User: The target is a bleomycin resistance protein from Pseudomonadota.
Its sequence: MEWNKLVPELVVADYRASRRFYTEVLGFTLFFERTEDRFGYFDLDGAQIMLIEQPGGDLYGLRPDTEKGRGLHLQIEVERIAPQLQALQRAGVALAAPVTEAWYRADDIEHGQREFFVSDPDGYLLRFFEYIGERFLPV
The starting minibinder, 69 residues long: MILEVDAYINKKGGLNVLVIVEEATEENRKKAREIQKEIQKLIDENGLDIPLIVYVAKNKVLEKYLKEQ

Backbone model:
């Protein structure tokens, strides 16, 4: 197993519920877990995250868990968003923001993606997208 | 390699040109920019007042979405 150099670790209220959501609804694969620690390591086509349940929701005692994510969201690329959207609909999970086409400028090229936002069971904000192409700014 | 070039008038009256490429390489972007420049020159030479947007994509999924708008 190759570990990414940056792997978000999300403190969750109920590890088993979060594991179900990430694997069964969002399509992540469980790489490994330590159930005695209420911890799991997950992958979605190279995007890696960790989930951990901590008493009081405060990892390592460093900060109270009063605002999960604190303005952070996770942007995750997938090949196609339709399977996730269908799974979310079947699970009765409302999107935090609907599917949109968004274009982001880098120099004289805009990069296009179809994206949506969804909150996980603890309120962590996820943005899933599929890359759709590029377009040029006017000559 | 450029696989296809498709063009159509969008809902706002502008010209959309979709350049389908095998890979989104710098070489293929350069070719698509030359297409953009040539079409813009024709628009200008004919006194047309239409916006031009040139897209580069590896497949036609983008085109389907754009035409639904």
């Amino acid at each position: 197993m190759e570990w990414n150099k940056l792997v978000p670790e999300l403190v969750v209220a109920d590890y088993r519920a979060s594991r179900r959501f990430y694997t069964e609804v969002l399509g992540f694969t469980l790489f490994f877990e330590r159930t005695e620690d209420r911890f799991g390591y997950f992958d979605l086509d190279g995007a890696q995250i960790m989930l951990i349940e901590q008493p009081g929701g405060d990892l390592y005692g460093l900060r109270p868990d009063t605002e999960k994510g604190r303005g952070l969201h996770l942007q995750i690329e997938v090949e196609r968003i339709a399977p996730q959207l269908q799974a979310l609909q079947r699970a009765g999970v409302a999107l935090a923001a609907p599917v949109t086409e968004a274009w982001y400028r880098a120099d004289d090229i805009e990069h296009g993606q179809r994206e949506f936002f969804v909150s996980d069971p603890d309120g962590y904000l996820l943005r899933f997208f599929e890359y759709i192409g590029e377009r040029f700014l006017p000559v | 390699m450029i696989l296809e070039v498709d063009a159509y008038i969008n809902k706002k009256g502008g010209l959309n040109v979709l350049v389908i490429v095998e890979e989104a390489t710098e070489e293929n972007r350069k070719k698509a920019r030359e297409i953009q420049k040539e079409i813009q020159k024709l628009i200008d030479e004919n006194g047309l007042d239409i916006p031009l947007i040139v897209y580069v994509a590896k497949n036609k999924v983008l085109e389907k979405y754009l035409k639904e708008q």
Where is the site?

Advisor: It lies mostly on strands, taking in target residues E130 to P138 and nearby W103, D108 and R114. Every structure and outcome here is computed by a prediction model, not measured in an experiment.

User: What does swapping the binder's R to P at position 33 do?

Advisor: It is predicted to be strongly deleterious. R33, in the first helix, forms a salt bridge with target D108 and rests against I109 and F136. Proline has no charge and probably distorts the helix, and the binder is no longer placed reliably.

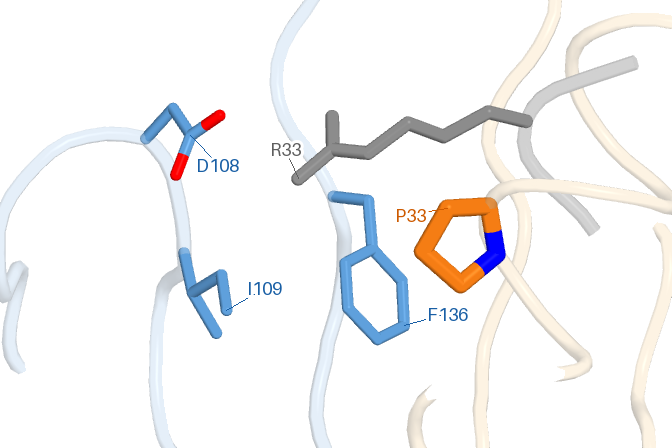
R to P at position 33, with the old side chain gray, the new one orange, and target D108, I109 and F136 blue. The close-ups each come from a single predicted structure, whose polar contacts are dashed; the text counts only contacts that most of the models share.

User: What about I to D at position 53, V to K at 56 and L to H at 66?

Advisor: This step comes out far behind the start in the prediction, with no dependable pose. Binder I53 and V56 lie against target R135 and F136, and V56 pairs backbones with E134, while binder L66 only grazes target E101. Charges may suit this strand poorly, though no swap is isolated.

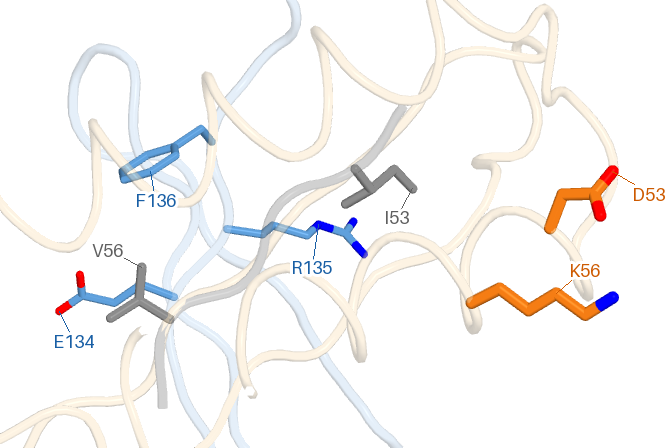
V to K at position 56 and I to D at 53, overlaid on the earlier pose beside target E134, R135 and F136.

User: And A to Y at position 24?

Advisor: The design is more likely to bind, by the model, and becomes the incumbent. This loop alanine only brushes target E134, whereas tyrosine covers Y131, G133 and E134. The added surface apparently outweighs contacts lost by binder Q40, Y65 and Q69.

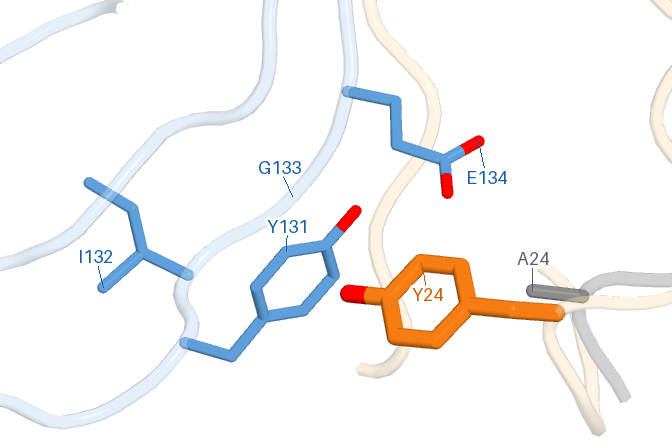
A to Y at position 24, beside target Y131 through E134.

User: Next, Y to V at position 24, Y to E at 55 and V to N at 56?

Advisor: These are expected to reduce affinity sharply. The binder gives up the Y24 ring and the Y55 ring, which lies against target W103 and R135, while position 56 turns polar beside target F136. Lost packing may be why its placement becomes uncertain.

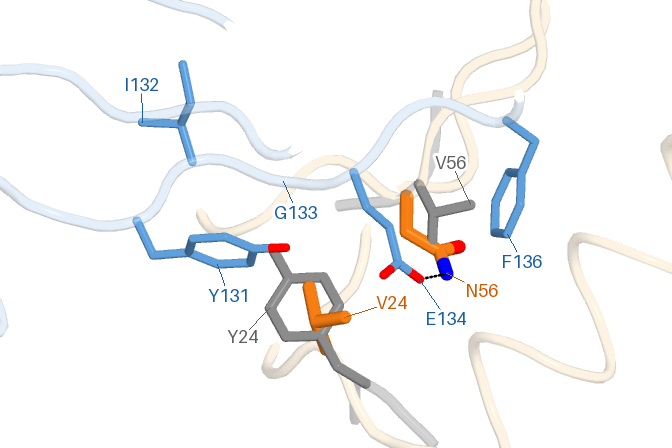
V to N at position 56 and Y to V at 24, near target Y131, E134 and F136.

User: R to Y at position 33, Q to M at 36 and Y to K at 55?

Advisor: The prediction puts this far behind the incumbent, without a trustworthy pose. The swaps remove the bridge to target D108, binder Q36's hydrogen bond to the target L137 backbone, and the ring against target W103. Any of these could matter.

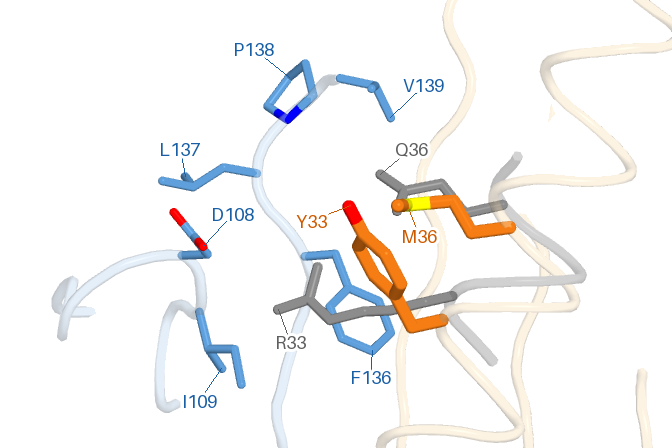
Q to M at position 36 and R to Y at 33, near target D108, F136 and L137.

User: How do Q to F at position 36 and I to L at 43 fare?

Advisor: The pair is predicted to be deleterious. Phenylalanine lies against target F136, L137 and P138 but cannot keep glutamine's hydrogen bond, and binder V54 loses its packing with F136. Position 43 has no lasting contact either way.

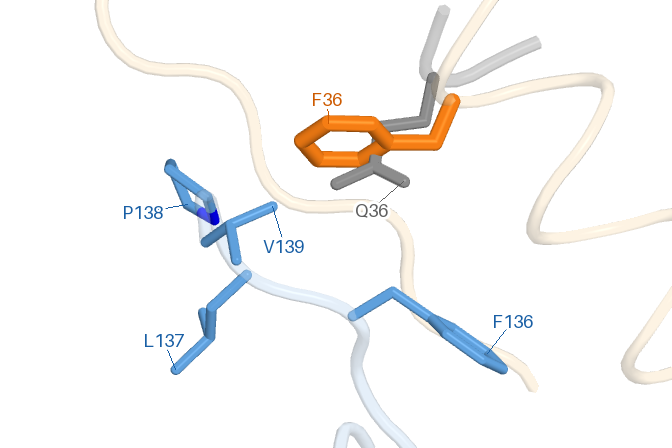
Q to F at position 36, beside target F136 through V139.

User: R to Y at position 29 with R to V at 33?

Advisor: By the model, binding is much less likely, and no clear pose emerges. These helix arginines pair with target E134 and D108 respectively, so neutral replacements presumably leave both acids without partners.

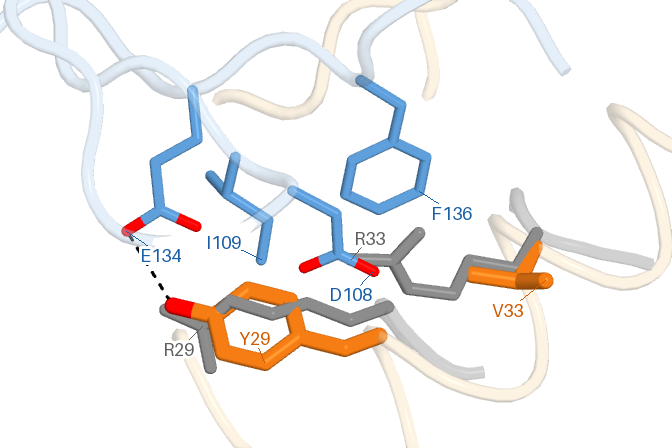
R to Y at position 29 and R to V at 33, near target D108 and E134.

User: Y to V at position 24 with R to W at 33?

Advisor: This falls far behind in the prediction, and the binder cannot be placed with confidence. Valine probably lacks the reach to cover target Y131, and tryptophan cannot form a salt bridge with target D108.

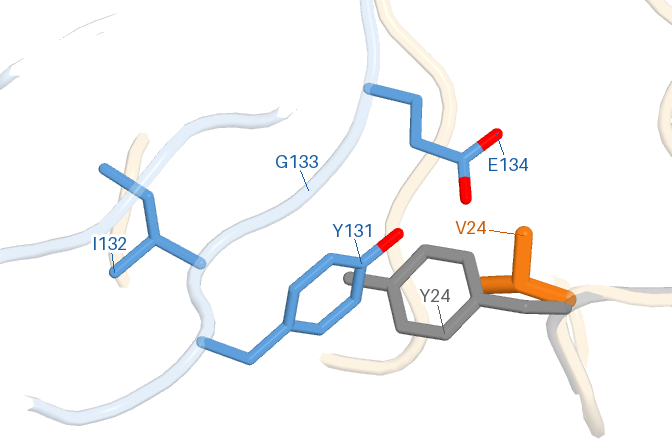
Y to V at position 24, beside target Y131 through E134.

User: What of R to K at position 29, Q to R at 36 and L to M at 62?

Advisor: A large reduction in affinity is expected. In the incumbent, R29 pairs with target E134, Q36 meets target F136, L137 and V139, and L62 rests on target W103 and I132. Two swaps are chemically mild, but without a reliable pose the cause stays open.

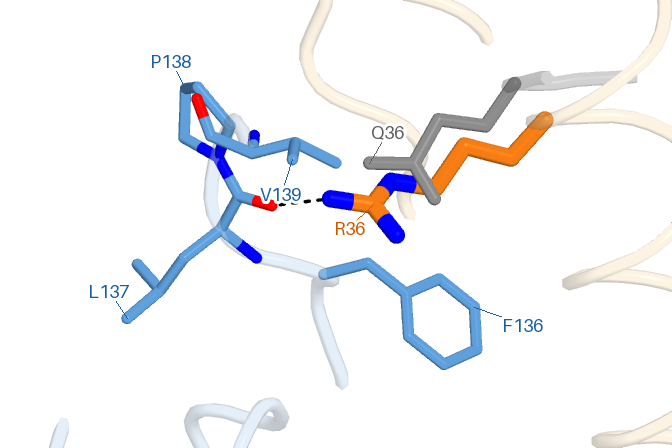
Q to R at position 36, beside target F136 through V139.

User: E to K at position 26 and V to E at 61?

Advisor: They are predicted to be beneficial, and both join Y24 in the incumbent. V61, in the second helix, grazes target R114, but neither new residue holds a steady contact. Binder Y65 regains its packing on R114, though the contacts explain little else.

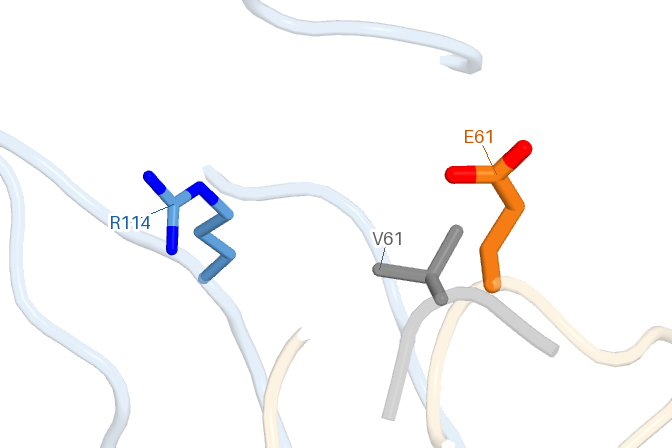
V to E at position 61, near target R114.

User: I to L at position 43 and A to L at 57?

Advisor: The model makes this design far less likely to bind. Position 43 stays off the interface, and strand residue 57 skims target I132 and G133 before and after. Binder L62 loses target W103 while binder R29 gains packing, so no clear cause stands out.

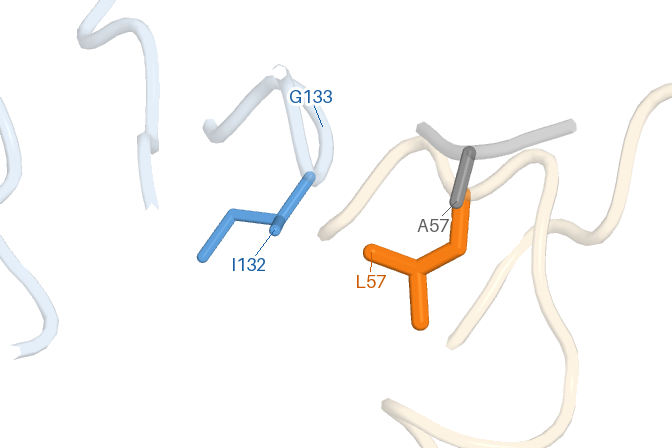
A to L at position 57, near target I132 and G133.

User: L to M at position 52?

Advisor: It comes out behind in the prediction. Neither side chain at this strand position touches the target consistently, but binder Q36 loses its hydrogen bond to target L137, suggesting an indirect effect.

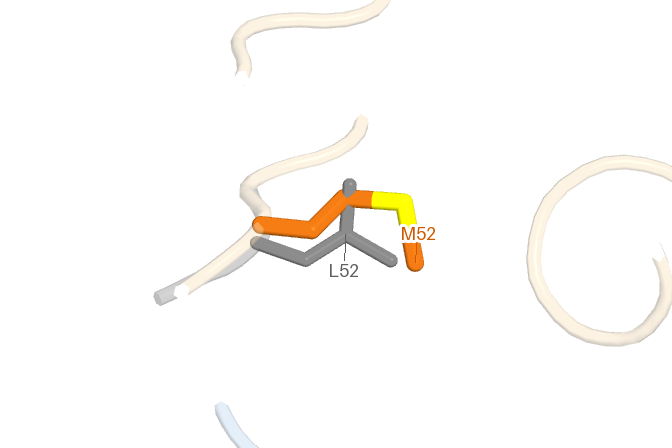
L to M at position 52, with no target residue close enough to draw.

User: E to K at position 34?

Advisor: The swap is predicted to be neutral, so the incumbent stays. This helix position has no stable target contact with either charge, and a new hydrogen bond from binder Q69 to target E101 brings no evident gain.

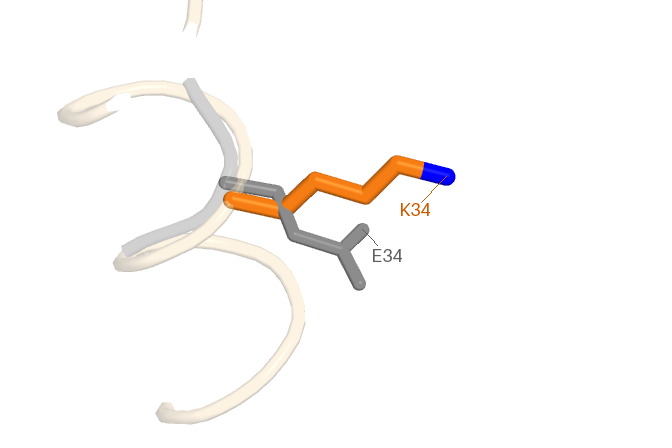
E to K at position 34, with no target residue near enough to show.

User: What does A to L at position 57 do alone?

Advisor: It is expected to reduce affinity greatly, so it could account for the earlier result alongside L43. Leucine, like alanine, only skims target I132 and G133, leaving the drop unexplained.

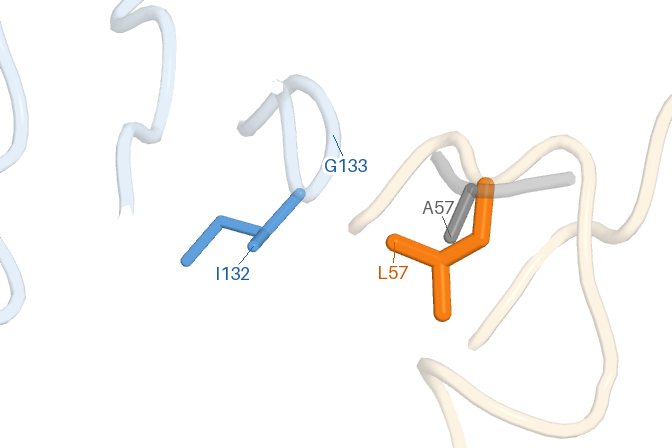
A to L at position 57, beside target I132 and G133.

User: E to K at position 34, Q to F at 36 and L to M at 52?

Advisor: Together they are predicted to be strongly deleterious. Of glutamine's contacts, F36 keeps only target V139. Binder M52 brushes target P138, K34 stays off the interface, and Y65 loses target R114. The thinner packing may contribute.

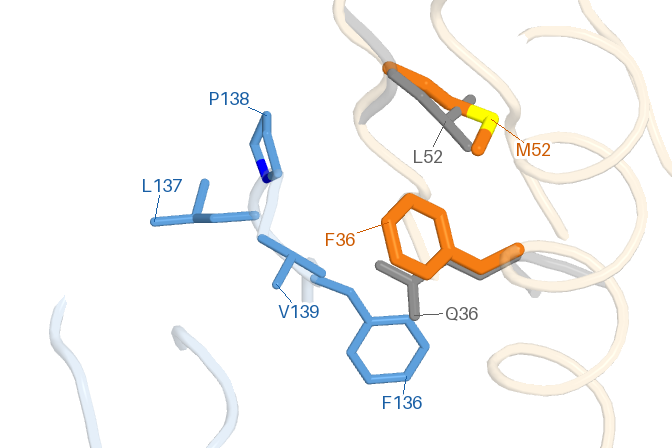
Q to F at position 36 and L to M at 52, near target F136 through V139.

User: P to K at position 51 with A to L at 57?

Advisor: This step lands far behind in the prediction. Loop position 51 makes no regular contact, L57 again skims the target, and binder L62 loses target W103. Lysine evidently does not offset the leucine.

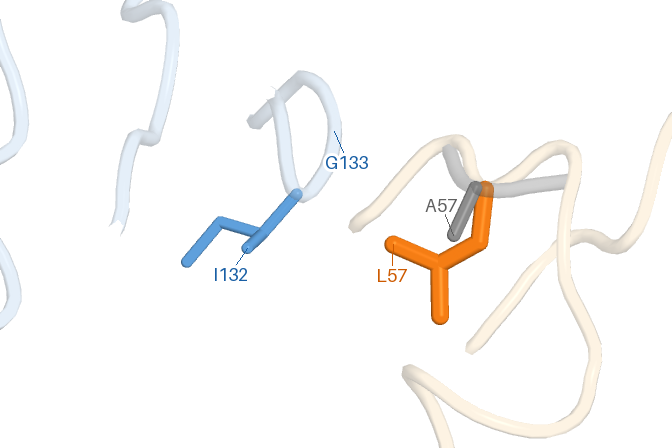
A to L at position 57, with target I132 and G133.

User: Q to F at position 36, P to K at 51 and L to M at 52?

Advisor: Binding is less likely, by the model. None of the new residues engages the target steadily, so Q36's packing and hydrogen bond go unreplaced. Binder Y65 also leaves target R114.

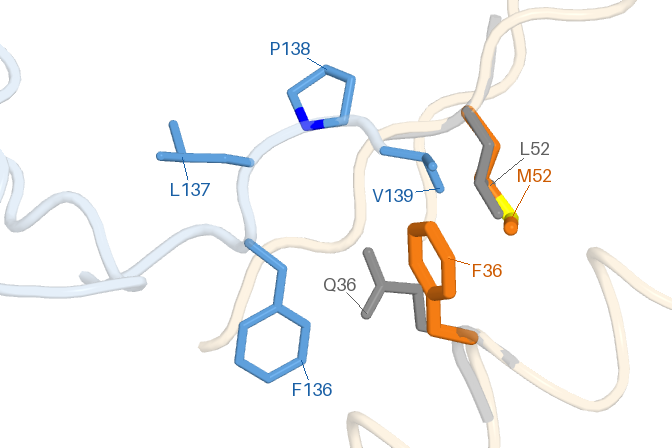
Q to F at position 36 and L to M at 52, with target F136 through V139.

User: Q to F at position 36, A to L at 57 and N to R at 59?

Advisor: These are expected to enhance affinity, and all three enter the incumbent. The pose shifts, with F36 against target F136, L137 and P138, L57 still skimming, and position 59 still lacking a steady contact. Binder E61 gains a salt bridge to target R114, and binder R29 reaches target I109. Binder V56 moves its packing from target F136 to E134, while Y24 and V54 each lose some. The shift may accommodate swaps that fare poorly elsewhere, but R59 is never tested alone.

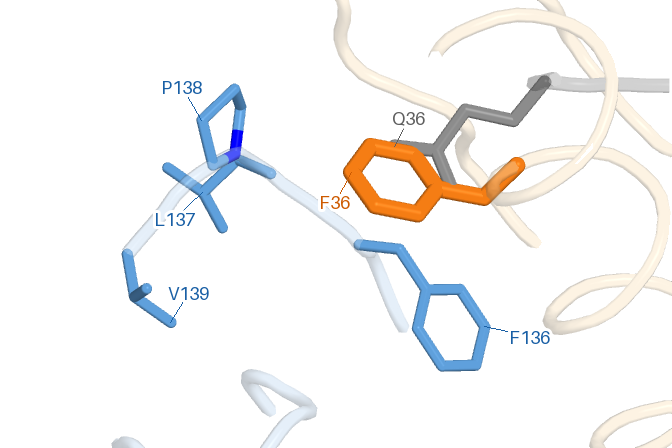
Q to F at position 36, with target F136 through V139.

User: Which design is best overall?

Advisor: This incumbent, which comes out far ahead of the start in the prediction and has a confidently modelled interface. It carries Y24, K26, F36, L57, R59 and E61.
Its sequence: MILEVDAYINKKGGLNVLVIVEEYTKENRKKAREIFKEIQKLIDENGLDIPLIVYVLKRKELEKYLKEQ

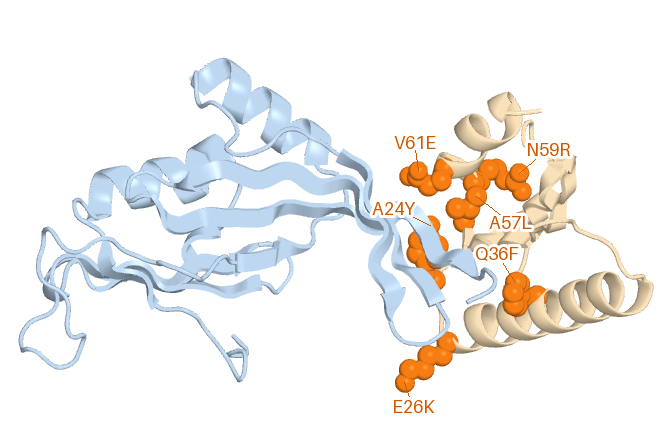
The final complex, with the target pale blue, the binder pale orange, and side chains changed from the start as orange spheres.

User: What does this target want from a binder?

Advisor: The predictions favor a binder strand whose V54 and V56 pair backbones with target F136 and E134, with hydrophobic I53 and aromatic Y55 covering target R135 and W103. They favor arginines at binder positions 29 and 33 facing target E134 and D108, and tyrosine at 24 over target Y131 and G133, the only gain traced to a single swap. Binder A32 and F36 pack around target F136, though F36 comes out ahead only alongside L57 and R59. Binder E61 and K64 complement target R114 and E101, although each also sits near a like charge.

They disfavor proline at binder position 33, methionine at 52 and leucine at 57 on its own. Combinations that remove the interface arginines or Y24, or put charges at 53, 55 or 56, also fall far behind, though each swap's share is uncertain.